Biochemist: The target is tRNA(adenine(34)) deaminase from Alphaproteobacteria, and the starting design is a 93-residue minibinder.

Target sequence: MTEHQDFMRQALTLGEAADKEGDMGVGAVIVRDGKVIGRGRNRMHSRRDPLIHAETDAIADACKALDTDDLSGSTLYTTMEPCPMCAGAMMNAKIGHWVLGGRFKAVGRRYGDYSVETFLKFVDANIEVTTGILPDECQALRNRYYARR

Starting design: NEEIKERGVKIIDELMDLAVEGAEKFDAEEMLKLADELARLFPNSKEIQKILKGIKELIRKAAENKDDEEKFDELKDKLIDALAELNTEVRNQ

Modelled complex:
């Protein structure tokens, strides 16, 4: 279905902006009721803040725009599998559907055997996960970061 | 047609290159020219025209606020967001 691809494409374009800024090329959008309510990109190097990943940036953006700490009923699209920090943040924000482009296993393991699925099982969470949305493009963008380092 | 779509995507990439620049290098004149070229490529898309009108307004506002770092950064983020939305619309033509 192209709806997931459309939203992931928007996340990819934000990831391109991060890559052009010298950050890791990862982007995210948060969608509720068919509308993008938050947008984010990795800003770790440009803002000198290791906590600003695409997912956390998008959560902050949506929460500020809506004046809330509760993103229930939303879907987060991210071009790369969220790390443990971002997975925790997405749970705290109550985002019930996670849509992933790239996966850590496909680009080299950074967090051992961690995956979103093992994390969610570990914390006994009931979250819907959709994978495989534009994975090659998402992984290629992220890999540019390592190719230029 | 496919050539027009490819040209539109290329222009959006050029706009993004300019948009990620800091205030000192922000070239509003070049960005407005590129936005006008995009508008001419998709004259019958109401959604693209609407997004481009907003983008041009953001470009002008960012240029007016080069001396206010916080305001300029806020406008730059909105411009980047709008360009990401525009890219999806152009690719769906």
């Amino acid at each position: 279905m192209t709806e997931h691809q459309d939203f992931m494409r928007q996340a990819l374009t934000l990831g391109e902006a991060a890559d052009k800024e010298g950050d890791m090329g990862v982007g995210a959008v948060i969608v509720r009721d068919g509308k993008v309510i938050g947008r984010g990109r990795n800003r770790m190097h440009s803002r000198r803040d290791p906590l600003i990943h695409a997912e956390t940036d998008a959560i902050a953006d949506a929460c500020k725009a809506l004046d809330t700490d509760d993103l229930s009923g939303s879907t987060l699209y991210t071009t790369m599998e969220p790390c443990p920090m971002c997975a925790g943040a997405m749970m705290n924000a109550k985002i019930g559907h996670w849509v992933l482009g790239g996966r850590f296993k496909a680009v080299g393991r950074r967090y051992g055997d961690y995956s979103v699925e093992t994390f969610l099982k570990f914390v006994d969470a009931n979250i819907e996960v959709t994978t495989g949305i534009l994975p090659d493009e998402c992984q290629a963008l992220r890999n540019r970061y390592y190719a230029r380092r | 047609n496919e050539e027009i779509k490819e040209r539109g995507v290329k222009i959006i990439d050029e706009l993004m290159d300019l948009a990620v620049e800091g205030a000192e290098k922000f070239d509003a004149e070049e960005m407005l020219k590129l936005a006008d070229e995009l508008a001419r490529l998709f004259p019958n898309s109401k959604e693209i025209q609407k997004i481009l009108k907003g983008i041009k307004e953001l470009i002008r506002k960012a240029a007016e606020n080069k001396d206010d770092e916080e305001k300029f950064d806020e406008l730059k983020d909105k411009l980047i967001d709008a360009l990401a939305e525009l890219n999806t619309e152009v690719r769906n033509q």

What is the site like?

Structural biologist: It is mostly helical. The target's Thr13, Leu14 and Ala17 offer a small packing surface among charged residues, including Asp6, Arg9, Lys20, Glu21, Arg39, Arg41, Arg43 and Arg47. The binder meets it with helices 1 and 4. Every structure and binding effect here comes from computation, not experiment.

Biochemist: The first candidate makes the binder edits Ile80His, Glu85Tyr and Arg91Ser, all on helix 4. Is it a predicted improvement?

Structural biologist: No, it's a large step backward. Ile80 originally packs against the target's Arg41 and Arg91 against its Arg9, while Glu85 is peripheral. The candidate has no reliable bound model, so its contacts can't explain the loss.

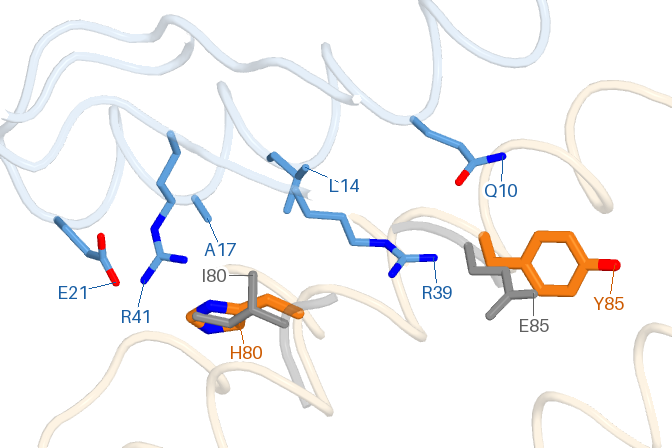
Ile80His and Glu85Tyr near the target's Gln10, Arg39 and Arg41, with old side chains gray, new ones orange and target residues blue. Only one of the repeated predictions is pictured each time, with dashes for its possible hydrogen bonds; the text counts only contacts that most of the models share.

Biochemist: Do Asp81Glu, Ala84Ser and Glu85Asn reduce predicted binding?

Structural biologist: Yes, sharply. Glu81 still sits near the target's like-charged Asp61, and Asn85 makes no lasting contact. Ser84 keeps alanine's packing on the target's Thr13 and Leu14 and adds a hydrogen bond to its Gln10 backbone. These contacts offer no clear reason for the drop.

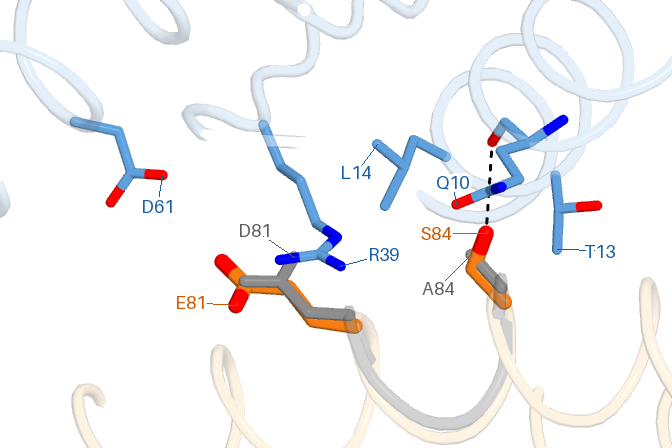
Ala84Ser and Asp81Glu with the target's Gln10, Thr13, Leu14, Arg39 and Asp61.

Biochemist: Are Ala84Val and Glu85Lys likely to harm binding?

Structural biologist: Yes, the prediction is plainly worse. Val84 extends its packing to the target's Gln10, but Lys85 puts a positive charge near its Arg39. The binder's Thr88 and Asn92 also lose the target's Asp6. Repulsion or extra bulk may be displacing the helix's end.

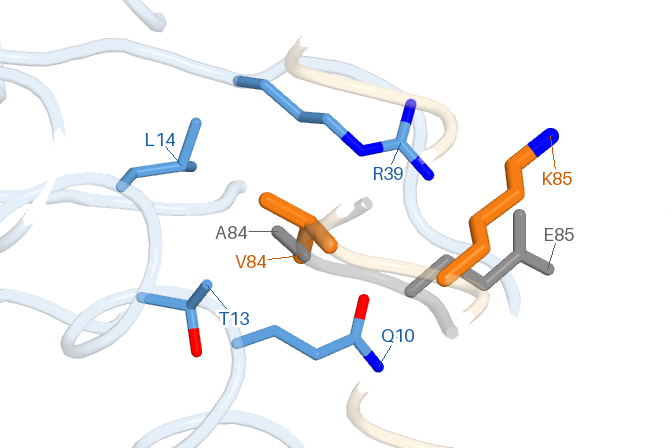
Ala84Val and Glu85Lys with the target's Gln10, Thr13, Leu14 and Arg39.

Biochemist: I'm curious whether Ile80Phe with Arg91Leu holds the target more firmly in the model.

Structural biologist: No, far less firmly. Phe80 reaches the target's Ala17 as well as Arg41, but Leu91 only grazes its Arg9. The binder's Val20 loses Ala17, and its Lys76 loses a salt bridge to the target's Glu21. The ring may crowd its neighbors.

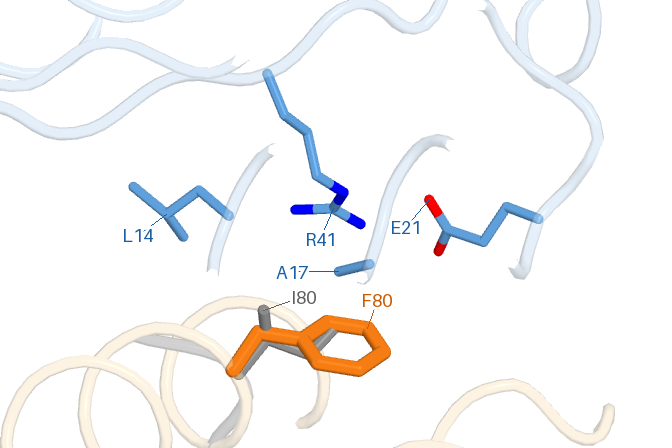
Ile80Phe with the target's Leu14, Ala17, Glu21 and Arg41.

Biochemist: Is Val20Ala, on helix 1, with Asp81Leu a predicted improvement?

Structural biologist: No, it's a big step back. Val20 spans the target's Ala17, Lys20 and Glu21, and the shorter alanine misses Ala17. Leu81 still packs on the target's Arg39 and removes the like-charge pairing with Asp61, but both binder contacts with the target's Asp6 disappear.

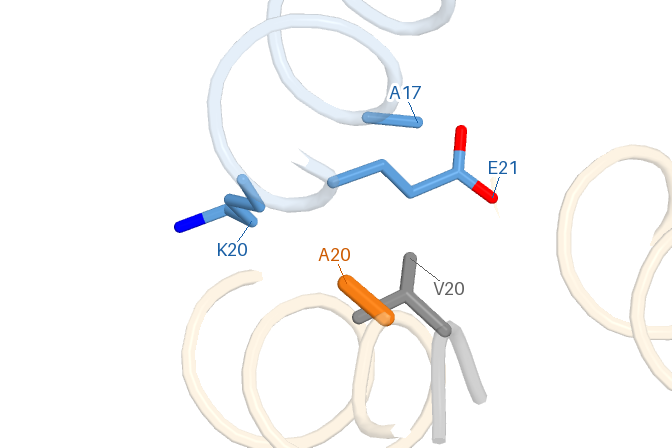
Val20Ala with the target's Ala17, Lys20 and Glu21.

Biochemist: Do Lys10Gln, Asp73Glu and Arg91His reduce predicted binding?

Structural biologist: No, they increase it, and this becomes the working design. Binder positions 10 and 73 have no persistent target contact before or after. His91 keeps the packing on the target's Arg9 without arginine's full positive charge, plausibly easing repulsion, though no edit is isolated. The binder's Asn87 gains packing on the target's Thr13, and Thr88 a hydrogen bond to its Gln10 backbone. The Lys76 salt bridge goes, as does Asp81's closeness to the target's Asp61.

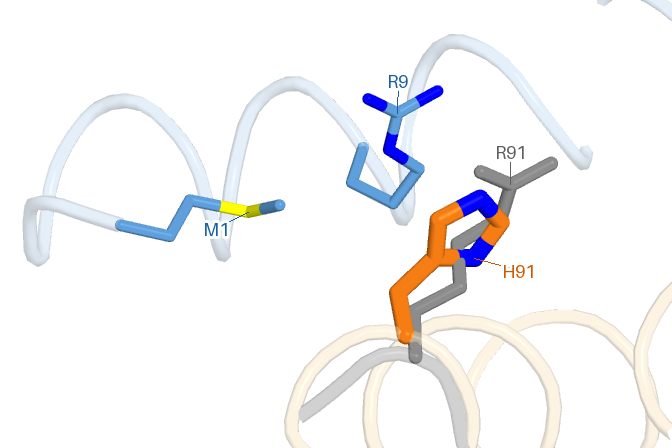
Arg91His with the target's Met1 and Arg9.

Biochemist: Are Glu85Leu and Thr88Lys likely to be harmful?

Structural biologist: No, they're predicted to be neutral, so the working design stands. Leu85 merely brushes the target's Gln10, as glutamate does. Lys88 gives up threonine's hydrogen bond but lies against the target's Asp6, Arg9 and Gln10, perhaps an even trade.

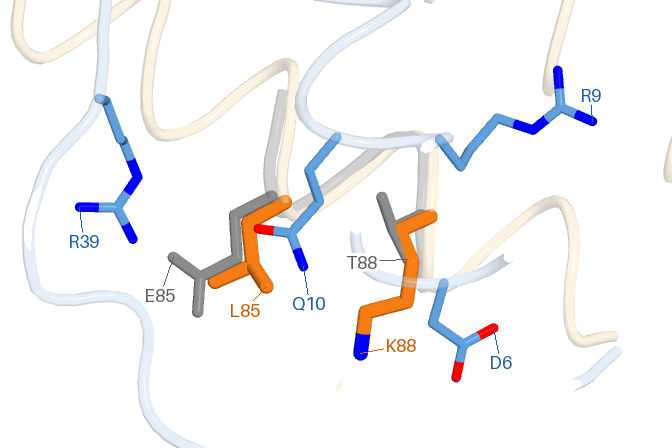
Thr88Lys and Glu85Leu with the target's Asp6, Arg9, Gln10 and Arg39.

Biochemist: Do Val20Ile and Asp77Gln give a firmer predicted hold than the working design?

Structural biologist: No, a weaker one. Asp77, on helix 4, forms salt bridges with the target's Arg41, Arg43 and Arg47, whereas neutral glutamine offers only a hydrogen bond to Arg41. Ile20, although larger than valine, loses the target's Ala17. Either change could cost binding.

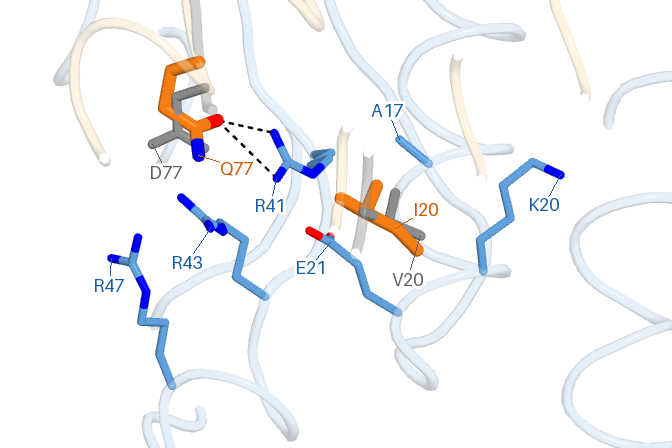
Val20Ile and Asp77Gln with the target's Ala17, Lys20, Glu21, Arg41, Arg43 and Arg47.

Biochemist: Is the Asp13Glu and Asp81Gln candidate a predicted improvement?

Structural biologist: No, it's a step backward. Gln81 adds a hydrogen bond to the target's Arg39 backbone. On helix 1, however, Glu13 loses aspartate's salt bridge to the target's Lys20, and the binder's Asp17 stops packing on that lysine. Reach seems to matter as well as charge.

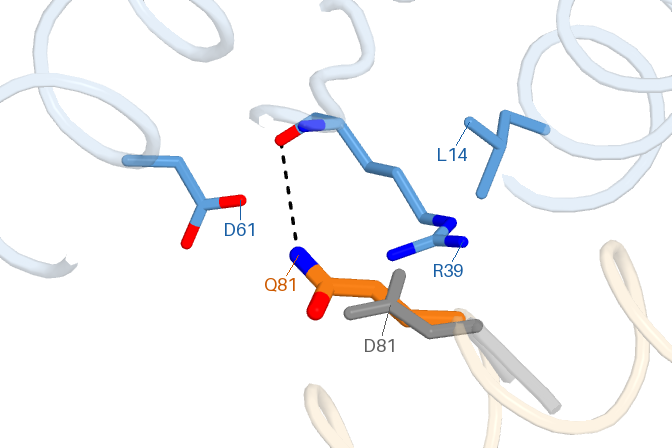
Asp81Gln with the target's Leu14, Arg39 and Asp61.

Biochemist: Do Leu83Gln, Ala84Tyr and His91Tyr reduce predicted binding?

Structural biologist: Yes, greatly, and no dependable complex emerges. In the working design, Leu83 hardly meets the target's Thr13, His91 rests on its Arg9, and Ala84 fits against its Thr13 and Leu14. Tyrosine may not fit in alanine's place, but that is inference.

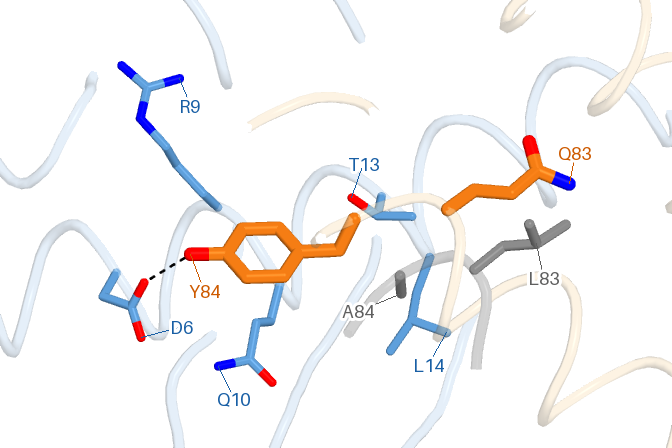
Ala84Tyr and Leu83Gln with the target's Asp6, Arg9, Gln10, Thr13 and Leu14.

Biochemist: Are Glu85Arg and Asn87Arg likely to harm binding?

Structural biologist: Yes, severely, by prediction. Arg85 stays peripheral, while Arg87 keeps the packing on the target's Thr13 but loses asparagine's hydrogen bond. The binder's Asp13 and Met16 let go of the target's Lys20, though the Lys76 salt bridge returns. Added positive charge probably suits this arginine-rich site poorly.

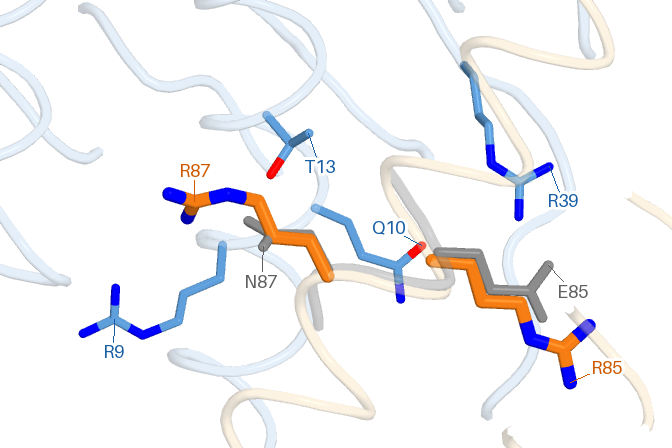
Asn87Arg and Glu85Arg with the target's Arg9, Gln10, Thr13 and Arg39.

Biochemist: I wonder whether Val20Ala with Leu83Arg is expected to bind more firmly.

Structural biologist: No, much less firmly, and its placement on the target is uncertain. Alanine again shortens a side chain that spans the target's Ala17, Lys20 and Glu21, and arginine adds charge near its Thr13. Both Val20Ala candidates fare badly, though each has a second edit.

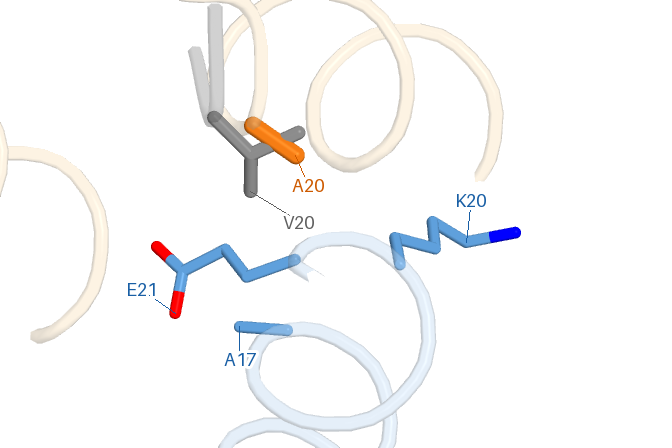
Val20Ala beside the target's Ala17, Lys20 and Glu21.

Biochemist: Do Met16Pro, Asp77Glu and Asp81Phe make a predicted improvement?

Structural biologist: No, a large setback. Proline gives up methionine's packing on the target's Ala17 and Lys20 and may distort helix 1, where Asp13 loses its salt bridge. Glu77 keeps the target's Arg41 and Arg43 but loses Arg47 and approaches the like-charged Glu21. Phe81 gains packing on the target's Leu14, evidently not enough to compensate.

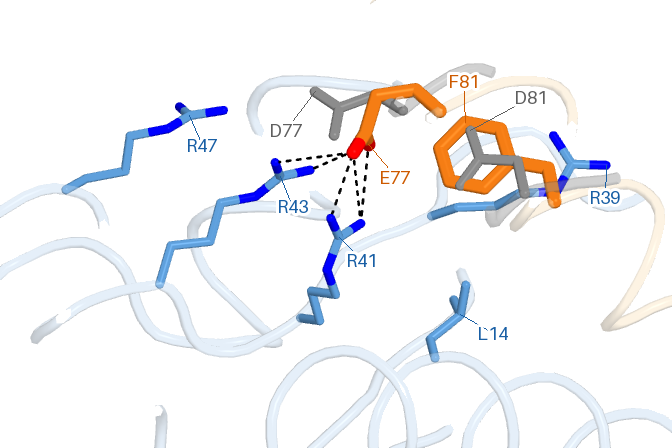
Asp77Glu and Asp81Phe with the target's Leu14, Arg39, Arg41, Arg43 and Arg47.

Biochemist: Do Met16Leu and Thr88Val reduce predicted binding?

Structural biologist: No, they increase it, and both enter the working design. Leu16 keeps the target's Lys20 but leaves Ala17, which the binder's Ile80 now contacts. Val88 trades threonine's hydrogen bond for packing across the target's Asp6, Arg9 and Gln10, and the binder's Ala84 also reaches Gln10. Lys88 makes the same contacts in a neutral candidate, so valine's compact, uncharged shape may help, or Leu16 may supply the gain.

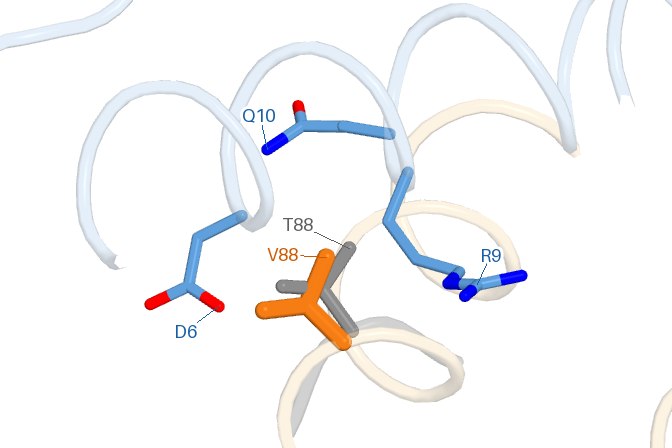
Thr88Val with the target's Asp6, Arg9 and Gln10.

Biochemist: Are Ile80Tyr, Ala84Asn and Glu85Thr likely to be harmful?

Structural biologist: Yes, they're predicted to be very harmful, leaving no trustworthy bound arrangement. Ile80 packs on the target's Ala17, Ala84 on its Gln10, Thr13 and Leu14, and Glu85 remains marginal. Larger, more polar groups at 80 and 84 may spoil that fit.

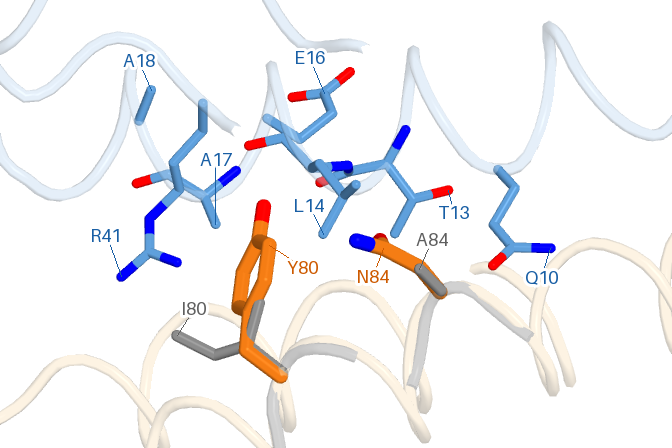
Ile80Tyr and Ala84Asn laid onto the working design's pose, with the target's Gln10, Thr13, Leu14 and Ala17.

Biochemist: Which design is best overall?

Structural biologist: The one carrying Lys10Gln, Met16Leu, Asp73Glu, Thr88Val and Arg91His. Its interface is confidently modelled, and its predicted binding is far better than the starting design's.

Final design: NEEIKERGVQIIDELLDLAVEGAEKFDAEEMLKLADELARLFPNSKEIQKILKGIKELIRKAAENKDDEEKFEELKDKLIDALAELNVEVHNQ

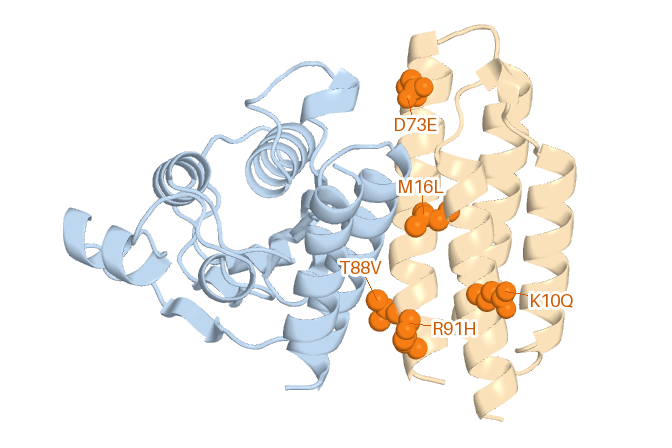
The final complex, with the target pale blue, the binder pale orange and side chains that differ from the start as orange spheres.

Biochemist: So what does this target want from a binder?

Structural biologist: The predictions favor compact packing flanked by short acidic side chains, though edits come in groups, so individual preferences are inferred. On binder helix 1, Asp13 and Asp17 pair with the target's Lys20, with aliphatic Leu16 and Val20 packed alongside. On helix 4, Asp77 engages the target's Arg41 and Arg43, and Asp81 rests on its Arg39. The binder's Ile80 and small Ala84 cover the target's Ala17, Thr13 and Leu14, while Val88 and His91 pack around its Arg9. The binder's Asn87 and Asn92 hydrogen-bond to the target's Thr13 and Asp6, respectively.

The predictions disfavor candidates with rings at binder position 80, anything larger than alanine at 84, a resized side chain at 20, proline at 16, replacements for the aspartates at 13, 77 or 81, or positive charge at 83, 85 or 87.